# A helical minibinder against a HigB family toxin

## The starting pose

The target was a type II toxin-antitoxin system HigB family toxin from a Poribacteria bacterium. Toxins of this family typically cleave messenger RNA and are held in check by a partner antitoxin.

Target sequence: MRIDRENELAKFAERHPNTRASLNHWAQLMREGSFKSIIELREAFGRVAPVKVRPKRFNRDSITLTVFNISGNDARLIAVVHYAKQVVIIDQVLTHDEYDTGNWRK

The binder was an 89-residue helical minibinder.

Starting binder sequence: NLSIDQQSFLDYFPDEALELLGSYELIIVFLKAIKENDKEGFLSSIGGSFDKELIAKYFDFFLEMFKELAGDNYKDLIDYFIDWFERNQ

Computed backbone of the complex, before any changes:
Amino acid sequence: MRIDRENELAKFAERHPNTRASLNHWAQLMREGSFKSIIELREAFGRVAPVKVRPKRFNRDSITLTVFNISGNDARLIAVVHYAKQVVIIDQVLTHDEYDTGNWRK
Amino acid sequence: NLSIDQQSFLDYFPDEALELLGSYELIIVFLKAIKENDKEGFLSSIGGSFDKELIAKYFDFFLEMFKELAGDNYKDLIDYFIDWFERNQ
Repeated sequence: MRIDRENELAKFAERHPNTRASLNHWAQLMREGSFKSIIELREAFGRVAPVKVRPKRFNRDSITLTVFNISGNDARLIAVVHYAKQVVIIDQVLTHDEYDTGNWRK
Repeated sequence: NLSIDQQSFLDYFPDEALELLGSYELIIVFLKAIKENDKEGFLSSIGGSFDKELIAKYFDFFLEMFKELAGDNYKDLIDYFIDWFERNQ
């Protein structure tokens, strides 16, 4: 799959160097793979969860985000996955504490 | 008190289950089968118009998600959804 906004991984790894290897591995698997559903993503990446959100600022219908656990609980990678187009758009990479605030859903 | 992961899945599951199975009544039967880990019983009970291979994969996926979100209490989470669908028929 093609990765959009991939520089977000490097930005997060600069602040959290212990996550760099796991983020690079995630990017390698994502580029090399062709995933057709959340089921296939879970087979490859393990803990992956779908999340439905309704963005208030854009007055849009609900969208499904995909949340990947990186380095156990060290980071959460939040992306939009377009299975038909084979594109993954990185929305954010968050620490466990940042993720638990829930602000990324708003 | 639900975790952020639990809350996030609660918004996802009803719409995905409805897309897969088409009716609240069938979703309730499906959830009861997941609770008892009776995939073959459920697959045998549905008609030939259903994609049984796909439904079998979603059965395993939803069971795994319930266990990841609620651990040993995953049957209580399933009961929450059964009750929700029963009330919203």

Every structure and every effect below was computed, resting on how a structure prediction model scored the interface; nothing was measured.

In the starting pose, the binder placed helix 1 and helix 4 against the toxin. On helix 1, binder Asp5, Asp11 and Asp15 formed salt bridges with target Arg76, Arg105 and Lys52, while Ile4, Ser8 and Tyr12 packed nearby. On helix 4, binder Phe61 sat against target Ile38, Ile39, Arg42 and Pro50. Lys57 and Tyr58 packed on Ile39, and Glu64 and Glu68 both bridged Arg42. The binder thus offered acids to a basic surface, with an aromatic residue at a greasy patch. Below, "the template" means the best design so far, to which each new mutant was compared.

## Acidic residues on helices 1 and 4

The first mutant carried one substitution on helix 1, Asp5 to Leu. In terms of predicted binding, it was a step backward from the template. Asp5 had bridged target Arg76 and hydrogen-bonded to Tyr99. The mutant's pose was too uncertain for any new contacts to be read. Leucine has no charge and cannot form a salt bridge, which probably contributed to the loss. Asp5 stayed.

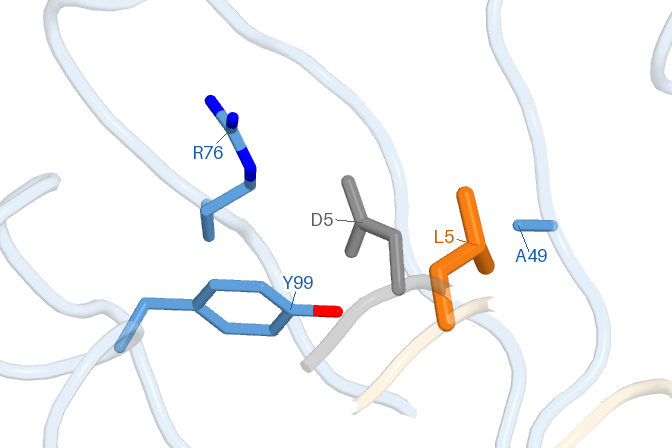
Asp5 to Leu in close-up, with the old side chain in gray, the new one in orange, and target residues Ala49, Arg76 and Tyr99 in blue. Each close-up shows one of several predicted models, with close polar atoms joined by dashes; the text counts only contacts that most of the models share.

The next mutant carried Glu68 to Gln, on helix 4. The predicted effect of this substitution on binding was detrimental. Glu68 had formed a salt bridge with target Arg42, and no reliable pose came back for the glutamine. Glutamine is close to glutamate in size and still polar, but it is neutral, so the missing negative charge is the likely reason. Glu68 was kept.

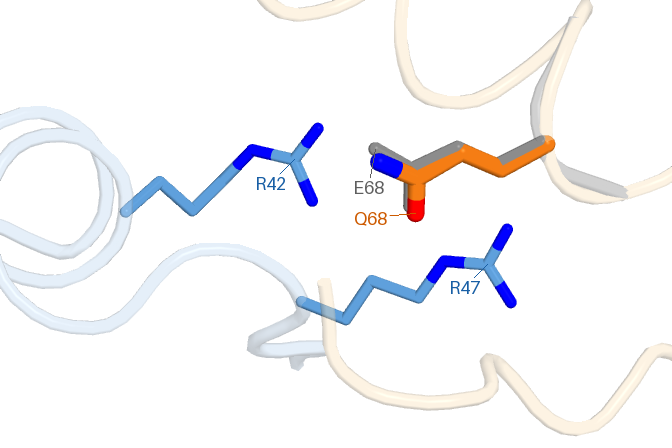
Glu68 to Gln, laid onto the earlier design's pose, with target residues Arg42 and Arg47.

## Helix 1, helix 3 and the loops

Four substitutions came together in the next mutant: Asn1 to Ser in a loop, Phe9 to Trp on helix 1, Glu40 to Asp on helix 3, and Phe50 to His in a loop. With all four included, the binder was expected to outbind the template. None of the original residues had held a steady contact with the toxin. Of the replacements, only Trp9 came near it, with a light touch on target Pro50. Tryptophan's larger aromatic surface may have helped there, but the four changes were never separated. All four were carried forward.

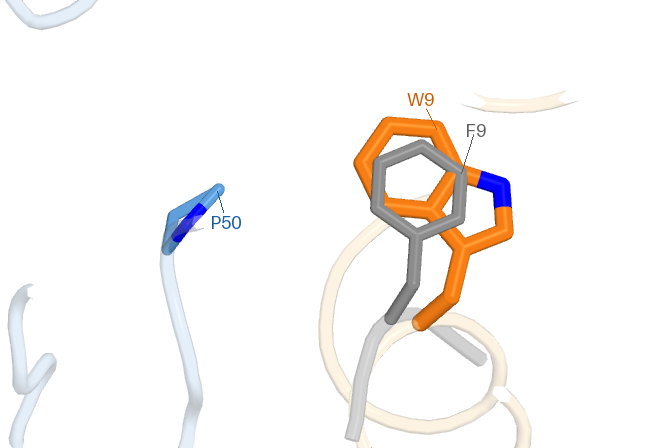
Phe9 to Trp in close-up, with target residue Pro50.

A single substitution on helix 4 followed, Ile55 to Val. The predicted binding outcome, with the template as the point of comparison, was a wash. Neither side chain held a steady contact with the target. Valine is only slightly smaller than isoleucine and just as greasy, which fits the lack of change. Ile55 remained in the template.

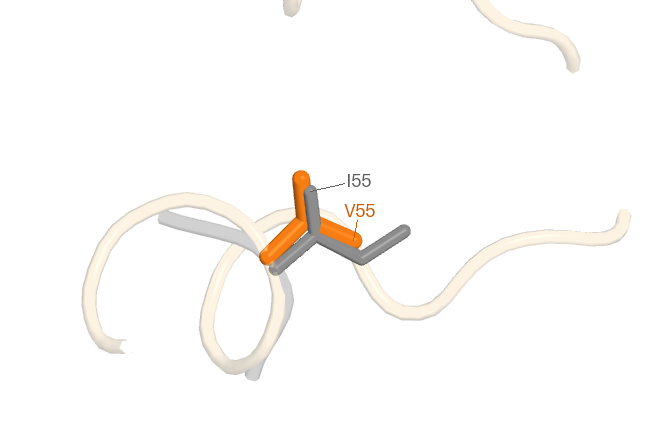
Ile55 to Val in close-up, where no target residue is close enough to be drawn.

The next mutant combined Pro14 to Lys on helix 1 with Ser49 to Gly and Asp72 to Ser, both in loops. The template was predicted to be outperformed by it as a binder of the toxin. None of the three positions touched the target before or after, yet contacts shifted elsewhere on helix 1. Binder Asp5 gained a salt bridge with target Arg105 and lost its hydrogen bond to Tyr99. The side chain of Ser8 gained a hydrogen bond to the backbone of Lys52 but no longer packed on Val51. Asp11 now packed on Lys52 and gave up its bridge to Arg105. The contacts do not show how the substitutions caused this shift, or which of them mattered. All three were carried forward.

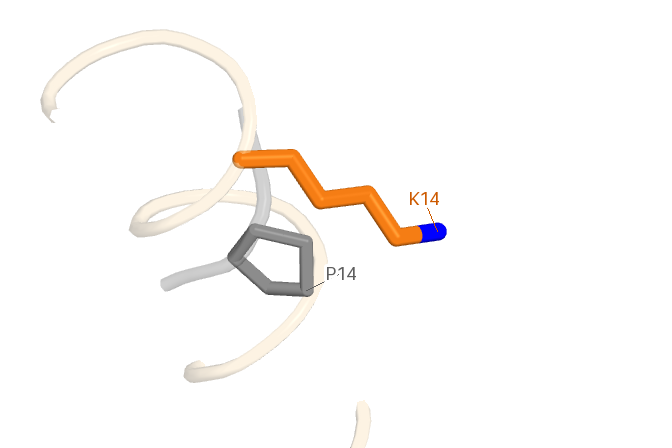
Pro14 to Lys in close-up, where no target residue is close enough to be drawn.

## Charged and aromatic contacts on both helices

The next mutant carried Asp11 to Glu on helix 1, with Lys57 to Met, Tyr58 to Gln and Glu68 to Ala on helix 4. In terms of predicted binding, this set was a large step backward from the template. In the template, Asp11 packed on target Lys52 and bridged Arg54, Lys57 and Tyr58 packed on Ile39, and Glu68 bridged Arg42. No trustworthy pose emerged for the mutant. Alanine at 68 cannot bridge Arg42, a probable part of the loss, though the shares of the four changes cannot be told apart. None was kept.

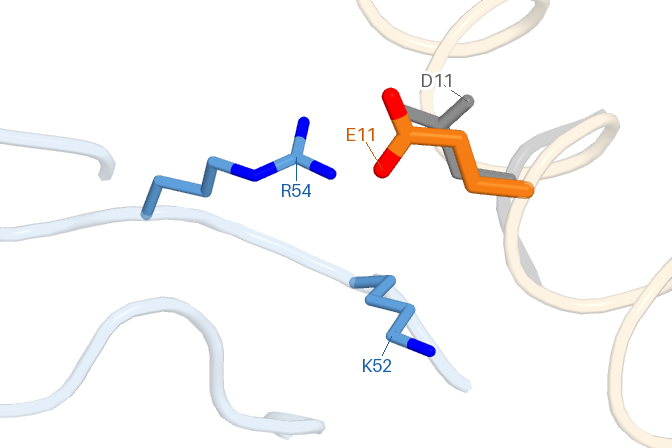
Asp11 to Glu, laid onto the earlier design's pose, with target residues Lys52 and Arg54.

Ser44 to Lys, on helix 3, was tested alone. Its predicted effect on binding was neutral. Neither the small serine nor the long, charged lysine made a steady contact with the toxin, so a flat result is unsurprising. Ser44 stayed in the template.

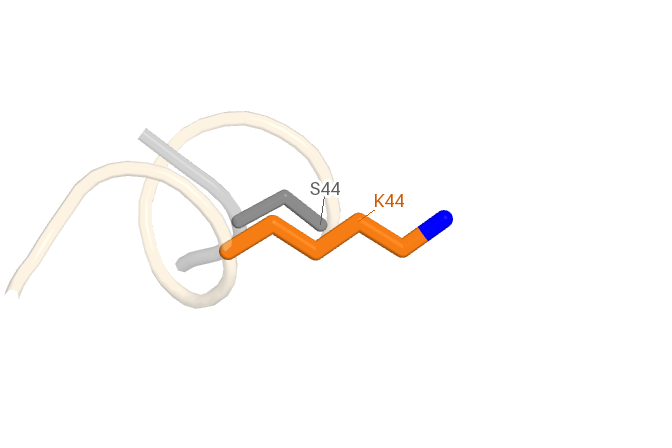
Ser44 to Lys in close-up, where no target residue is close enough to be drawn.

Another four-part mutant joined Asp15 to Ala on helix 1 with Tyr58 to Asn, Phe61 to Leu and Glu64 to Lys on helix 4. With these substitutions included, the binder was predicted to underperform the template by a wide margin. Asp15 had bridged target Lys52, Tyr58 had packed on Ile39, Phe61 had covered Ile38, Ile39, Arg42 and Pro50, and Glu64 had bridged Arg42. The mutant's placement could not be relied on. Lysine at 64 would put a positive charge where a negative one had faced Arg42, a plausible source of repulsion, but the set was not broken down. The template was unchanged.

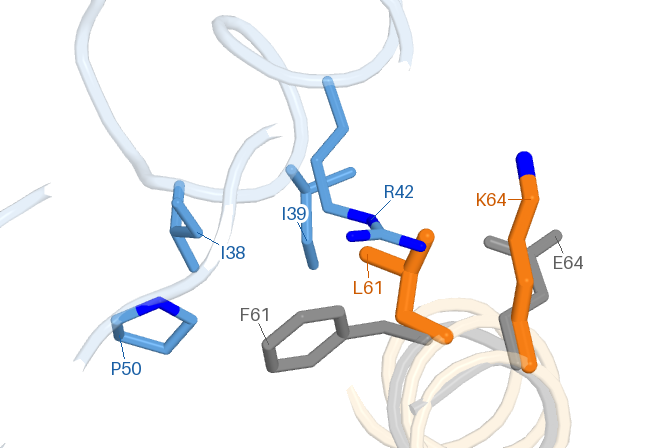
Phe61 to Leu and Glu64 to Lys, laid onto the earlier design's pose, with target residues Ile38, Ile39, Arg42 and Pro50.

## Phe61 and Asp11

Phe61 to Met was then tested by itself. The predicted outcome, with the template as the point of comparison, was a large loss. Phe61 had packed on target Ile38, Ile39, Arg42 and Pro50; Met61 kept only Ile38 and Arg42. Methionine is greasy too but has no aromatic ring, so the ring's broad face was probably what held the wider patch. Phe61 was retained.

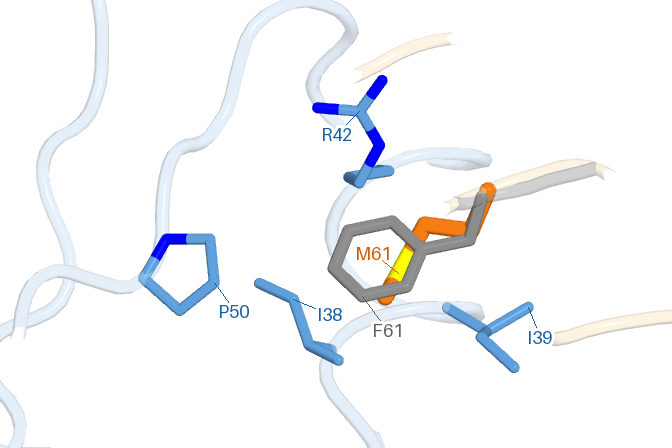
Phe61 to Met in close-up, with target residues Ile38, Ile39, Arg42 and Pro50.

The next mutant placed three substitutions on helix 4: Tyr58 to His, Phe61 to His and Glu68 to Met. The template was predicted to be much the better binder of the toxin. The three original residues had covered Ile39, the wider greasy patch and Arg42 in turn, and the model gave no dependable pose for their replacements. Histidine is aromatic but smaller and more polar than phenylalanine, a likely poor match for Ile38 and Ile39, although the three effects remain tangled. None was adopted.

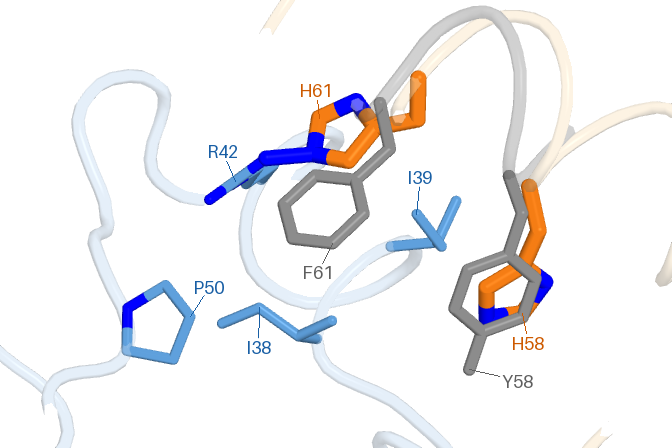
Tyr58 to His and Phe61 to His in close-up, with target residues Ile38, Ile39, Arg42 and Pro50.

Back on helix 1, Asp11 to Leu was tested alone. In terms of predicted binding, it was a step backward from the template. Leu11 still packed on target Lys52 but lost the salt bridge with Arg54. There were gains nearby: Ser8 and Tyr12 both packed on Val51, and the backbone of Ser8 hydrogen-bonded to that of Lys52. These apparently did not make up for the lost charge pairing. Asp11 stayed.

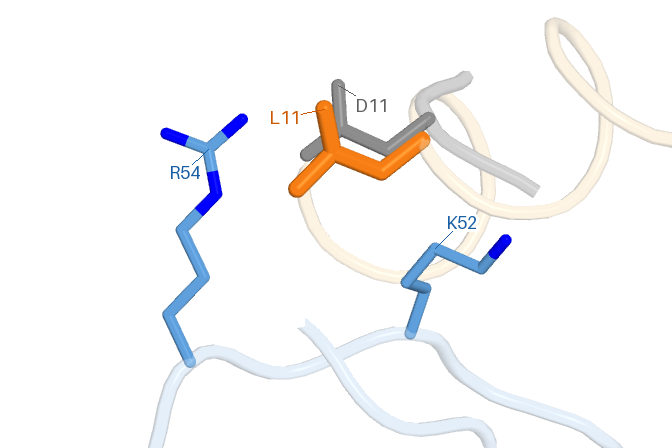
Asp11 to Leu in close-up, with target residues Lys52 and Arg54.

## Helix 4 and the Tyr12 pocket

Leu69 to Val, on helix 4, came next as a single substitution. Its predicted effect on binding was favorable. Neither residue held a steady contact with the toxin, so the contacts do not explain the gain. Val69 was carried forward.

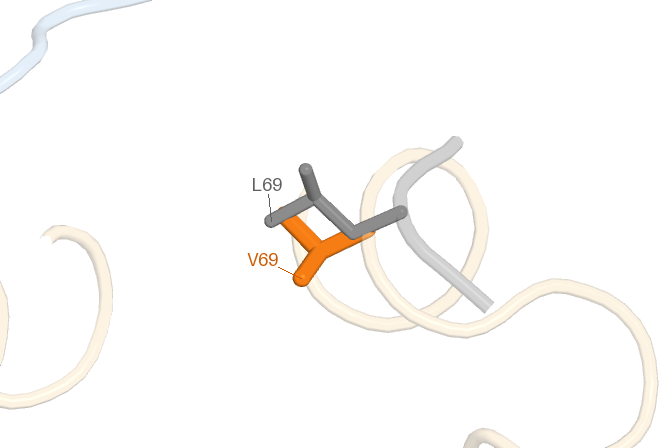
Leu69 to Val in close-up, where no target residue is close enough to be drawn.

The following mutant combined Tyr12 to Met on helix 1 with Tyr58 to Trp and Met65 to Ser on helix 4. With this trio in place, the binder was expected to fall far short of the template. Tyr12 had packed on target Pro50 and Thr64, Tyr58 on Ile39, and Met65 on Pro50. The new pose was too doubtful to interpret. Serine is small and polar and would cover Pro50 poorly, one possible contributor among three. The template stood.

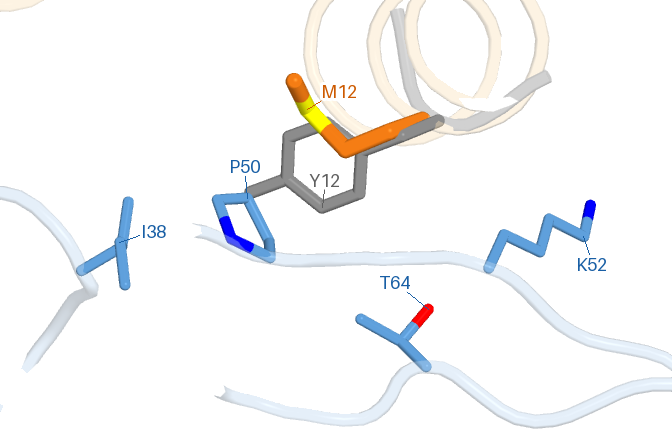
Tyr12 to Met in close-up, with target residues Ile38, Pro50, Lys52 and Thr64.

Next came Asp5 to Asn and Asp11 to Glu on helix 1, with Phe61 to Leu and Glu64 to Asp on helix 4. The predicted outcome, set against the template, was a large loss. Here the contacts could be read. Asn5 kept a hydrogen bond to target Arg105 in place of a salt bridge, Glu11 packed on Lys52 without bridging Arg54, and Asp64 still bridged Arg42. Leu61 touched only Arg42, where Phe61 had also covered Ile38, Ile39 and Pro50. Leucine's smaller, non-aromatic side chain may account for part of the loss, but the mutant does not isolate it. All four were dropped.

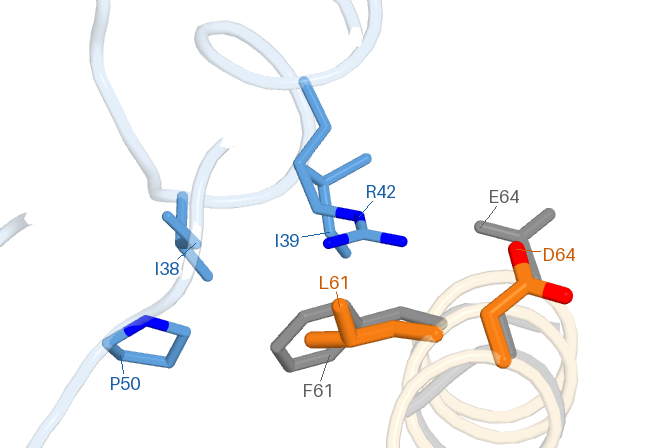
Phe61 to Leu and Glu64 to Asp in close-up, with target residues Ile38, Ile39, Arg42 and Pro50.

Another mutant carried Tyr12 to Arg and Asp15 to Ala on helix 1, plus Tyr58 to Trp and Glu68 to Ile on helix 4. The template was predicted to be by far the better binder. The substitutions replaced the packing of Tyr12 on Pro50 and Thr64, that of Tyr58 on Ile39, and the salt bridges from Asp15 to Lys52 and Glu68 to Arg42. No pose could be trusted. Removing two acids and adding a positive charge probably suits a basic surface badly, though no single change can be blamed. The template was left as it was.

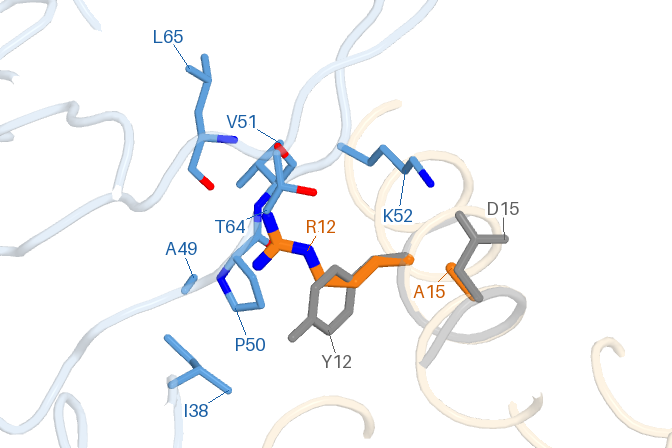
Tyr12 to Arg and Asp15 to Ala, laid onto the earlier design's pose, with target residues Ile38, Ala49, Pro50, Val51, Lys52, Thr64 and Leu65.

A further mutant combined Ser8 to Asp and Tyr12 to Met on helix 1 with Tyr58 to Phe on helix 4. In terms of predicted binding, it was a large step backward from the template. Ser8 had hydrogen-bonded to the backbone of target Lys52 and to Arg105, while Tyr12 and Tyr58 had packed on the greasy patches. The mutant's pose was unreliable. Methionine lacks the ring of Tyr12, which may have mattered, but the cause stays open. None of the three was kept.

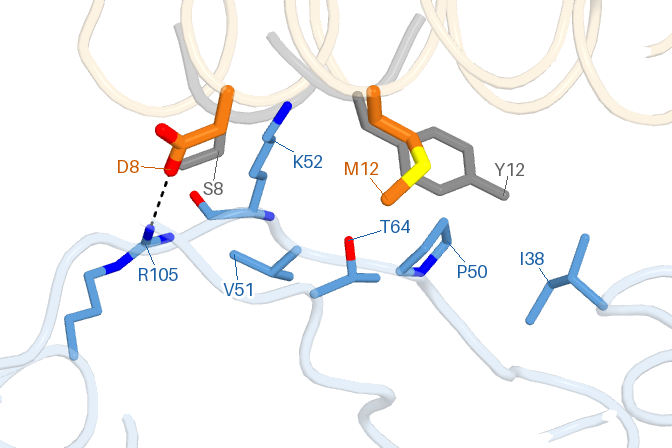
Ser8 to Asp and Tyr12 to Met in close-up, with target residues Ile38, Pro50, Val51, Lys52, Thr64 and Arg105.

## The final design

The best design overall was therefore the template that had last gained Val69. It also carried Ser1, Trp9, Lys14, Asp40, Gly49, His50 and Ser72, and was predicted to bind far better than the starting design, with a confidently modelled interface.

Final binder sequence: SLSIDQQSWLDYFKDEALELLGSYELIIVFLKAIKENDKDGFLSSIGGGHDKELIAKYFDFFLEMFKEVAGSNYKDLIDYFIDWFERNQ

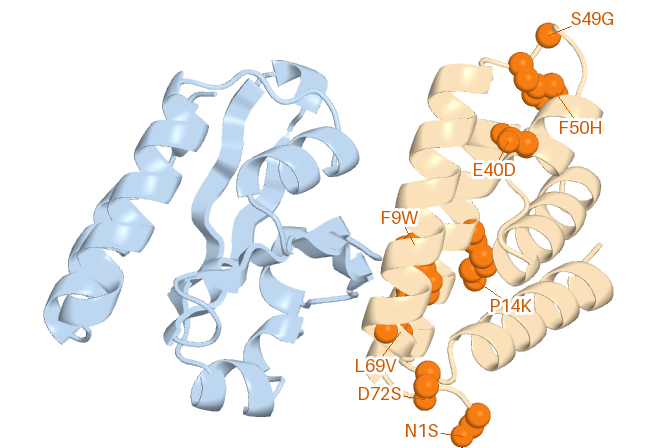
The whole final complex, with the target in pale blue, the binder in pale orange, and the side chains that differ from the start as orange spheres.

## What this target wants from a binder

The predictions favor acids facing the toxin's basic residues. On helix 1, Asp5 met Arg105, Asp11 met Arg54 and Asp15 met Lys52; on helix 4, Glu64 and Glu68 met Arg42. Single substitutions support keeping the charge at 5, 11 and 68. At 15 and 64 the evidence came only from combined changes, and it is less certain.

Between these charges, the predictions favor a large aromatic at 61, over Ile38, Ile39, Arg42 and Pro50. Methionine alone was costly there, and mutants containing leucine or histidine also fared badly. Tyrosine at 12 and 58, serine at 8 and methionine at 65 are sensible to keep, but their replacements were tested only in groups. Even Trp or Phe at 58 appeared only in losing sets, so an aromatic ring there may not be enough.

What to avoid is neutralizing or reversing the acids, or trading Phe61 for a smaller, more polar or non-aromatic side chain. Away from the contacts, positions 44 and 55 tolerated change, and Val69 brought a predicted gain that the contacts leave unexplained. Such positions deserve testing, preferably one at a time.